The target is an amino acid decarboxylase from Anaerobacillus, possibly a single domain of it. The binding site combines helical residues (Glu17, Val19, Leu20, Arg21, Glu51, Pro52) with loops carrying His24, Pro47, Leu48, Ala71 and Glu72. All structures here are modelled, so every effect on binding is a prediction rather than a measurement.

Target sequence: MLDVKVQGTTAIIDVRENVLRGEHPKNEVLEYVKNAKEVTRFEIHLPLKGEPMVALLQSIGLDAYIEELGAEHFRIIAKK

The binder is a nanobody, with this starting sequence: QVQLVESGGGLVQAGGSLRLSCAASGSSISNSILGWYRQAPGKQRELVAAISSTLKTVYADSVKGRFTISRDNAKNTVYLQMNSLKPGDTAVYYCNLEDLGGSDIPYYWGQGTQVTVSS

Predicted starting complex, target first:
Amino acid sequence: MLDVKVQGTTAIIDVRENVLRGEHPKNEVLEYVKNAKEVTRFEIHLPLKGEPMVALLQSIGLDAYIEELGAEHFRIIAKK
Amino acid sequence: QVQLVESGGGLVQAGGSLRLSCAASGSSISNSILGWYRQAPGKQRELVAAISSTLKTVYADSVKGRFTISRDNAKNTVYLQMNSLKPGDTAVYYCNLEDLGGSDIPYYWGQGTQVTVSS
Repeated sequence: MLDVKVQGTTAIIDVRENVLRGEHPKNEVLEYVKNAKEVTRFEIHLPLKGEPMVALLQSIGLDAYIEELGAEHFRIIAKK
Repeated sequence: QVQLVESGGGLVQAGGSLRLSCAASGSSISNSILGWYRQAPGKQRELVAAISSTLKTVYADSVKGRFTISRDNAKNTVYLQMNSLKPGDTAVYYCNLEDLGGSDIPYYWGQGTQVTVSS
């Protein structure tokens, strides 16, 4: 299950515990992003460089990039 | 090429203890999530415990309080201390490495070590 927190029109999705458990919720994140009509900005927190997820978000029309925030902590910012 | 070799399995009486080790070669484990999984006959492989590069841990509910995962990056090794063993812990135990340095999450498996808990 995805950990999603919504603050205004920003959704914060943190999958770091999912990956620690050996879960790879790429499809679940993508489905959330496609269906979140009132969200304009997504933050996706990952334990690794998520270049494939950035590419997927770009392929559905979002302006997406990734930042390293610290040890085992990256954040994708994706905007409609 | 990353290789993982498990050791420390065996036959033990219920209530006993075992310590599993998994030695990695071909890459440092320092940027990796390490895990122990198990598979009993006729069942799907299940997560037992995992430990991140920042030492965050998760455990299956069935082993909490009895099992402890730890890592020693200097020895390139992950451990599973298994206490208060039960017959239901009988399984082949597999070491897993998730490489956080790649663009996907490539992961590697050891060959497995048998743990048998007699009643």

Numbering runs sequentially along each chain, not by an antibody scheme. Initially, the binder's Ile33 (CDR1) and Ala50, Lys56 and Val58 (CDR2) surround target Leu20, while framework Leu47 meets target Arg21. Binder Ser53 hydrogen-bonds to target Glu72, and CDR3 stretches from target His24 to Pro52. All swaps are in the binder, and each mutant is built on the best design so far, called the template.

Carrying Ser28Thr in CDR1, Thr54Val in CDR2, and Gly101Ser and Pro106Glu in CDR3, the binder is predicted to attach more firmly. Only position 54 touches the target steadily: threonine rested on Ala71, and the similarly shaped but nonpolar valine also lies against Glu72. Binder Ser52 gains a hydrogen bond to Glu72, while binder Glu98 loses one to target His24. No single swap can be credited, and all four enter the template.

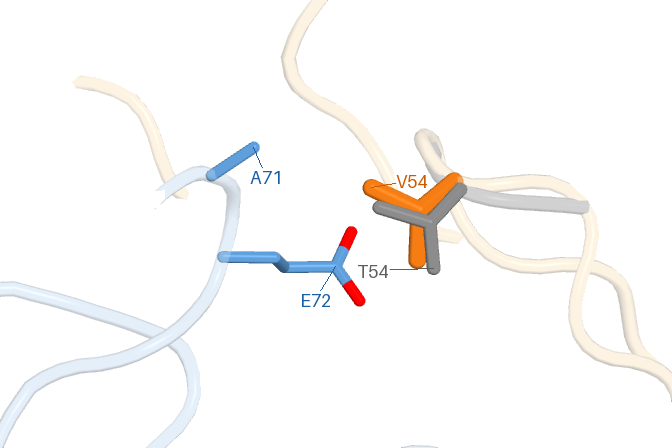
Thr54Val beside target Ala71 and Glu72, with the old side chain gray, the new one orange and target residues blue. Here and below, any dashes link polar atoms that lie close in one sampled model; the text follows the consensus of the predictions, so the two can differ.

The predicted affinity conferred by Ser52His and Val58Phe in CDR2, with Ile105Leu and Tyr107Ser in CDR3, trails the template's by far. Ser52 had bonded to target Glu72 and Tyr107 to His24, while Val58 covered target Leu20 and Arg21, and Ile105 covered Val19 and Leu48. The mutant has no reliable docked position. Two new rings may crowd CDR2, but the cause cannot be isolated.

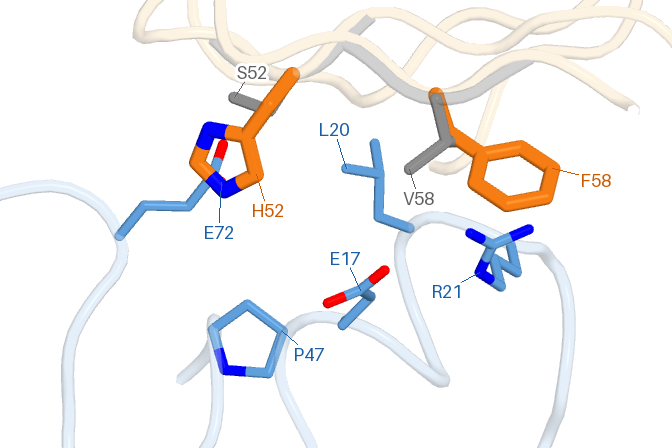
Val58Phe and Ser52His laid onto the template's pose, near target Glu17, Leu20, Arg21, Pro47 and Glu72.

Against the template, a mutant with Ser53Arg and Thr57Ser in CDR2 and Asp104Ser and Tyr107Phe in CDR3 likely loses on binding. Arg53 keeps the backbone hydrogen bond to target Glu72 but loses serine's side-chain bond, and forms no salt bridge despite its charge. Phe107 still leans on target His24 but has no hydroxyl to bond with it. Positions 57 and 104 remain peripheral, while binder Val54 leaves target Ala71 and Leu100 leaves Glu72.

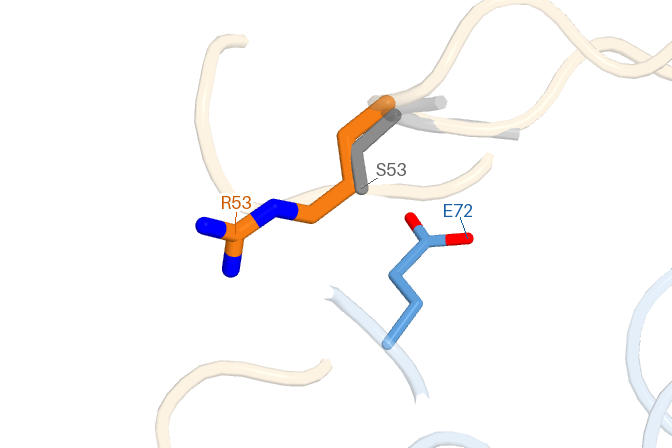
Ser53Arg beside target Glu72.

Following Ser103Asp in CDR3, the modelled complex is about equally stable. Serine only grazed target Leu48, Lys49, Glu51 and Pro52. Aspartate settles against Pro52 but brings its negative charge near Glu51, so the two effects may cancel. The template keeps serine.

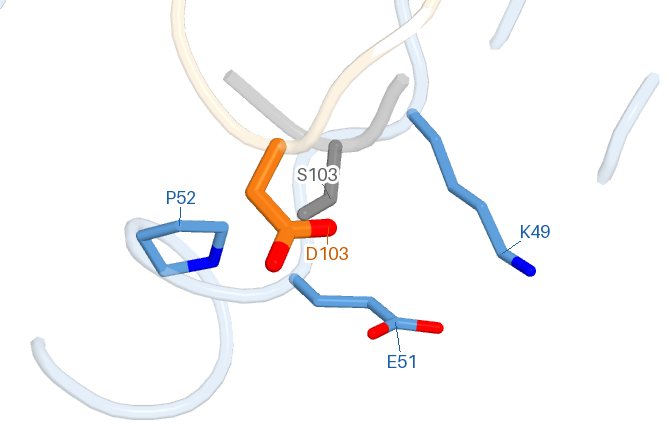
Ser103Asp near target Lys49, Glu51 and Pro52.

Carrying Tyr107Gln in CDR3, the binder is expected to hold the target more firmly. Glutamine keeps tyrosine's contact with target His24, though not its hydrogen bond. Binder Glu98 now bonds to His24 again, and Ile105 moves against it, suggesting that removing the bulky ring gives these neighbours better access. Gln107 joins the template.

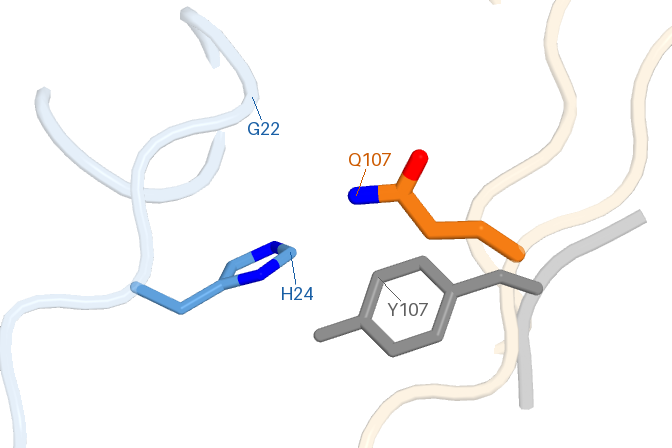
Tyr107Gln near target Gly22 and His24.

The computed affinity conferred by Gln107Leu roughly equals the template's. Leucine rests against target His24 as glutamine does, so the amide appears dispensable. Glutamine stays.

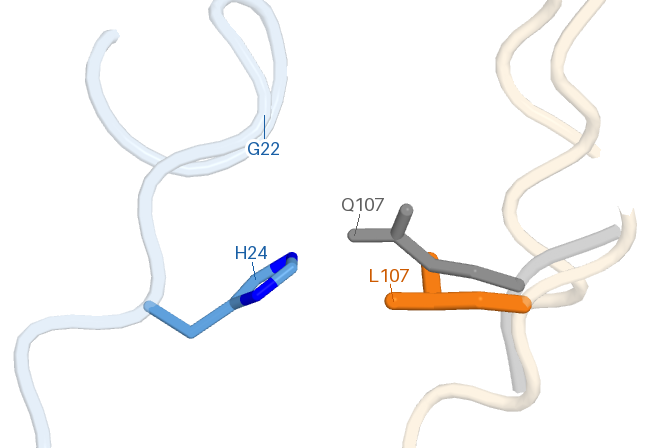
Gln107Leu near target Gly22 and His24.

Against the template, Glu98Gln in CDR3 likely wins on binding. Glutamine retains the hydrogen bond to target His24 and adds one to the backbone of Val19. An amide can donate a hydrogen bond to a backbone carbonyl, which a charged carboxylate cannot, and this plausibly explains the gain. Binder Leu100 also reaches target Pro47, although Ile105 leaves His24. The swap is carried forward.

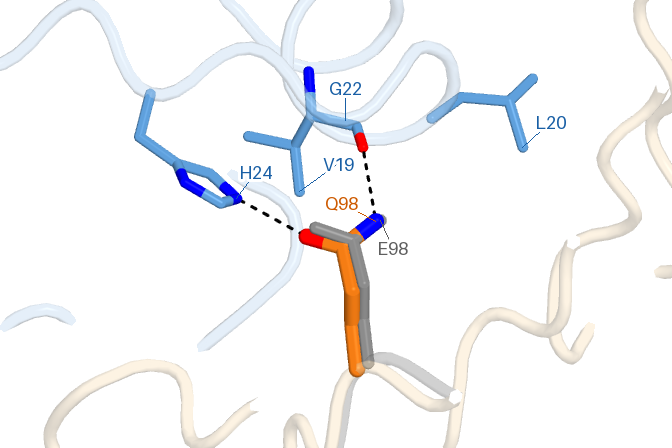
Glu98Gln near target Val19, Leu20, Gly22 and His24.

Following Val58Ile in CDR2, the complex is predicted to be about as stable as before. Both branched side chains cover target Leu20 and Arg21, and binder Ile105 regains contact with His24. The extra carbon apparently fits without adding much, and valine remains.

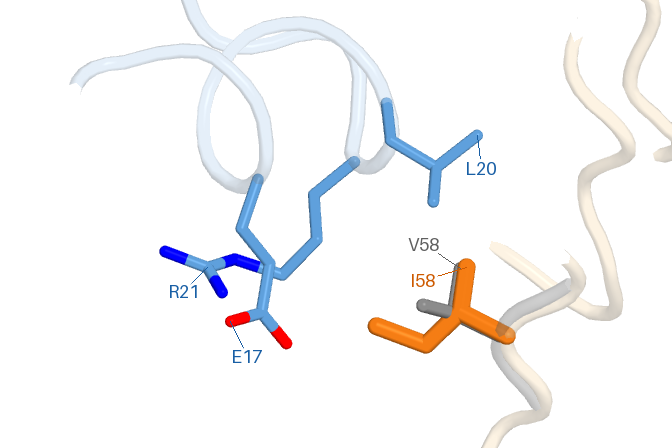
Val58Ile near target Glu17, Leu20 and Arg21.

Carrying Thr57Ser in CDR2, the binder is expected to attach with much the same firmness. Either residue merely brushes target Leu20. Binder Ser52 loses its hydrogen bond to target Glu72 at no evident cost, a reminder that one contact need not decide an outcome. The template is unchanged.

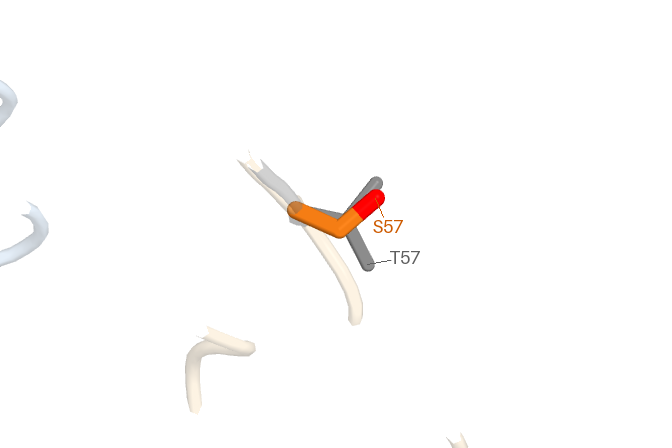
Thr57Ser, with no target residue close enough to be drawn.

The predicted affinity conferred by Ile33Ala in CDR1, Val58Tyr in CDR2, and Leu100Lys and Ser103Glu in CDR3 falls far below the template's. Alanine gives up isoleucine's close fit against target Val19 and Leu20, and Tyr58 retains only Arg21. Binder Lys56 also leaves Leu20, and Ser52 and Val54 disengage from target Glu72. Lys100 keeps target Pro47 and Leu48 and forms a salt bridge with Glu72, while Glu103 touches Pro52 close to the like-charged Glu51. Uncovering the hydrophobic patch may outweigh the new salt bridge, though the four effects cannot be separated.

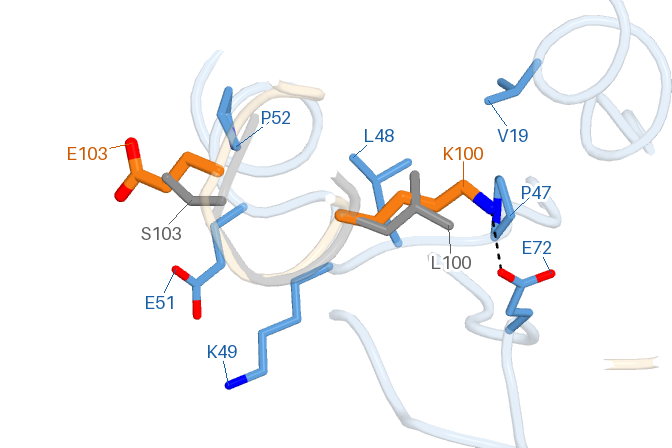
Leu100Lys and Ser103Glu near target Val19, Pro47, Leu48, Lys49, Glu51, Pro52 and Glu72.

Against the template, Gln107Ala likely ties on binding. Alanine makes no lasting target contact, but binder Ile105 takes up His24. Binder Val58 also reaches target Glu17, and Leu100 leaves Pro47. Since leucine and alanine both match glutamine, the earlier gain at 107 probably came from removing tyrosine. Gln107 is retained.

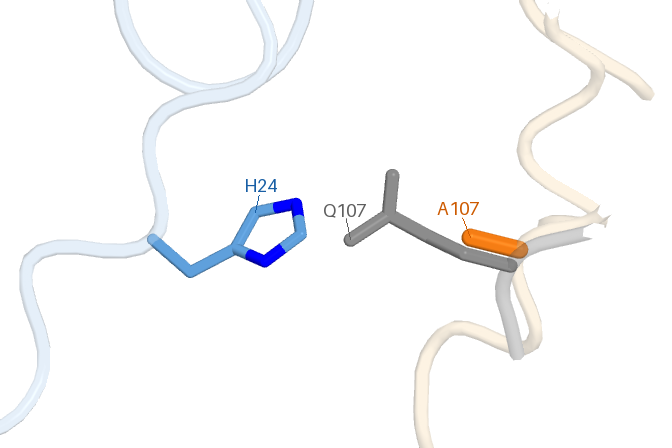
Gln107Ala beside target His24.

Following Ile33Asp in CDR1, Ser52Ile and Ser53Thr in CDR2, and Ile105Leu in CDR3, the complex is predicted to be far less stable. No dependable pose emerges, so the new contacts are unknown. Ile33 had covered target Val19 and Leu20, Ile105 had covered Val19 and Leu48, and both serines had bonded to Glu72. A charge facing the hydrophobic patch and a bulky group at 52 are both plausible causes.

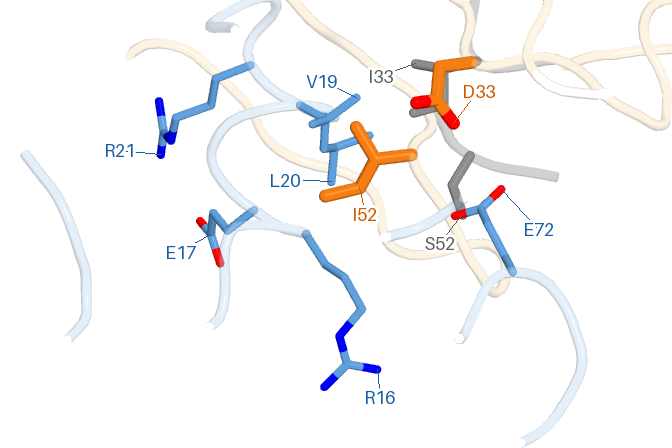
Ile33Asp and Ser52Ile laid onto the template's pose, near target Arg16, Glu17, Val19, Leu20, Arg21 and Glu72.

Carrying Ser52Leu alone, the binder is predicted to attach far less firmly. Leucine presses against target Glu72 but cannot replace serine's hydrogen bond. Binder Ser53 also loses its backbone bond to Glu72, and Val54 loses both Ala71 and Glu72. The nonpolar bulk seems to dislodge this stretch of CDR2, costing more than a single bond.

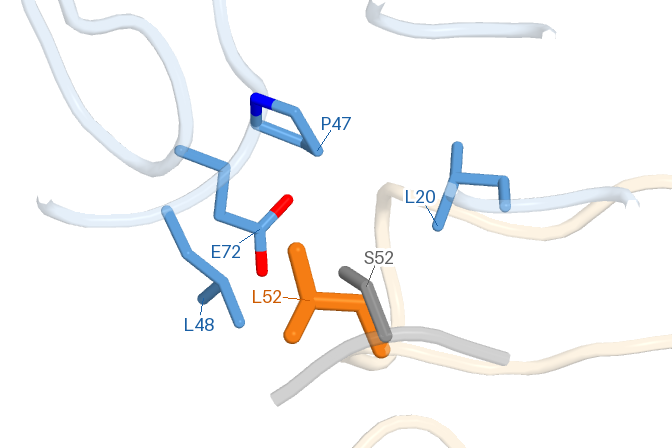
Ser52Leu, with the template laid onto the mutant's pose, near target Leu20, Pro47, Leu48 and Glu72.

The computed affinity conferred by Leu100Thr in CDR3 trails the template's. Leucine spans target Pro47, Leu48 and Glu72, whereas threonine only skims the first two, and binder Ser103 shifts from target Pro52 to Glu51. The shorter, more polar side chain probably leaves this surface underfilled.

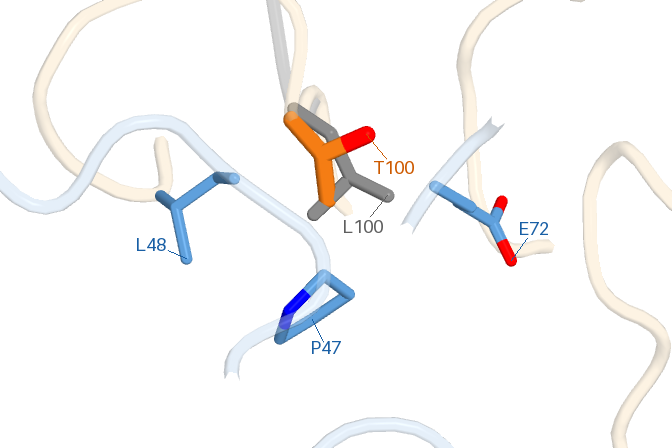
Leu100Thr near target Pro47, Leu48 and Glu72.

Against the template, Ser53Gln in CDR2 with Gln98Asn, Ser103Asp and Asp104Glu in CDR3 likely loses on binding. Gln53 keeps the backbone bond to target Glu72 but not the side-chain bond. Asn98, one carbon shorter than glutamine, reaches neither target Val19 nor His24, and binder Gln107 leaves His24 too. Asp103 adds contact with target Glu51, and Glu104 now meets Pro52. The lost hydrogen bonds are plausible causes, though neither swap is tested alone.

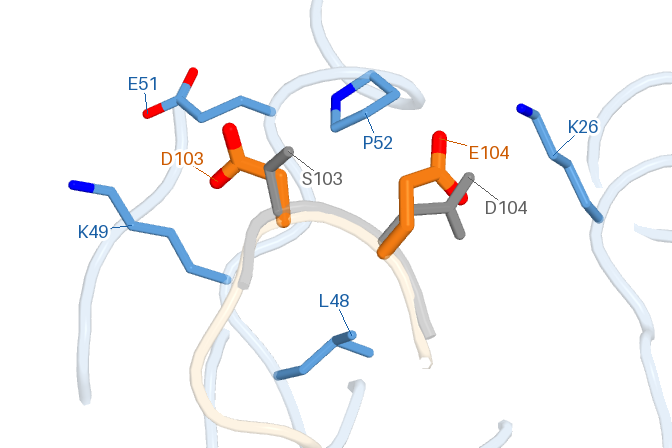
Ser103Asp and Asp104Glu near target Lys26, Leu48, Lys49, Glu51 and Pro52.

Following Ser52Asn in CDR2, the modelled complex is about equally stable. Asparagine preserves the hydrogen bond to target Glu72 and also rests against it, while binder Val54 loses that contact. Asparagine is close to leucine in size, so polarity appears to be what makes it acceptable here. Serine stays.

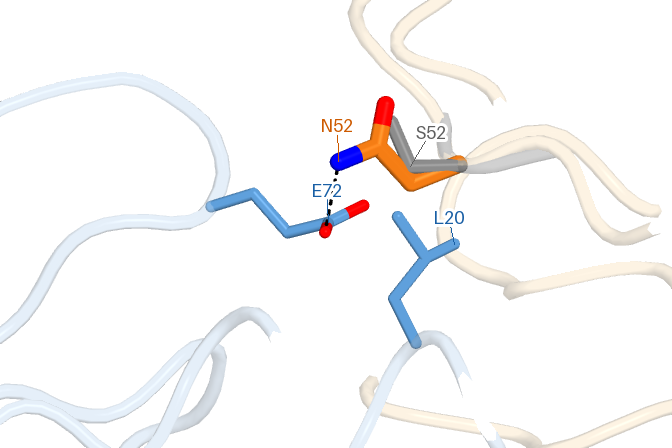
Ser52Asn near target Leu20 and Glu72.

The best design overall carries Ser28Thr, Thr54Val, Glu98Gln, Gly101Ser, Pro106Glu and Tyr107Gln. It is predicted to bind far better than the starting nanobody, with a confidently modelled interface.

Final sequence: QVQLVESGGGLVQAGGSLRLSCAASGSTISNSILGWYRQAPGKQRELVAAISSVLKTVYADSVKGRFTISRDNAKNTVYLQMNSLKPGDTAVYYCNLQDLSGSDIEQYWGQGTQVTVSS

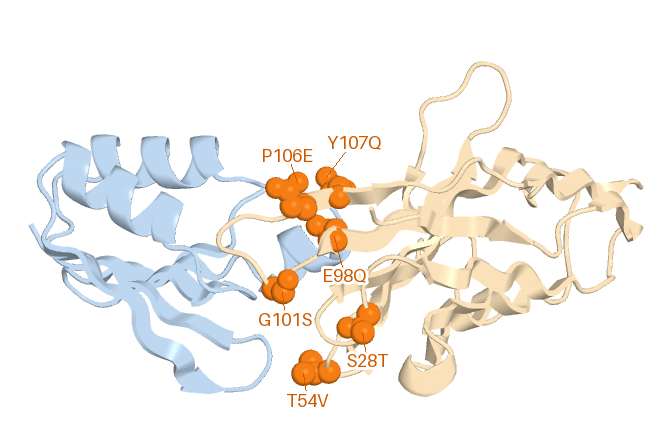
The final complex, with the target pale blue, the binder pale orange and side chains that differ from the start as orange spheres.

For this target, the predictions favor nonpolar cover for its hydrophobic patches and compact hydrogen-bond donors beside them. Binder Ile33, Val58 (or isoleucine) and Ile105 cover target Val19, Leu20 and Leu48, while Leu100 supplies the reach needed at Pro47 and Leu48. Target Glu72 is best met by serine or asparagine at binder position 52 and serine at 53, with Val54 alongside. Glutamine at 98 links target His24 to the Val19 backbone. Positions 57 and 103 tolerate the single swaps tried, and 107 accepts glutamine, leucine or alanine.

The predictions argue against nonpolar bulk at 52, shortening 100 to threonine, and keeping glutamate at 98 or tyrosine at 107. Replacing Ile33 or Ser53, or placing an aromatic ring at 58, also looks unfavorable, although that evidence comes only from mutants with several swaps.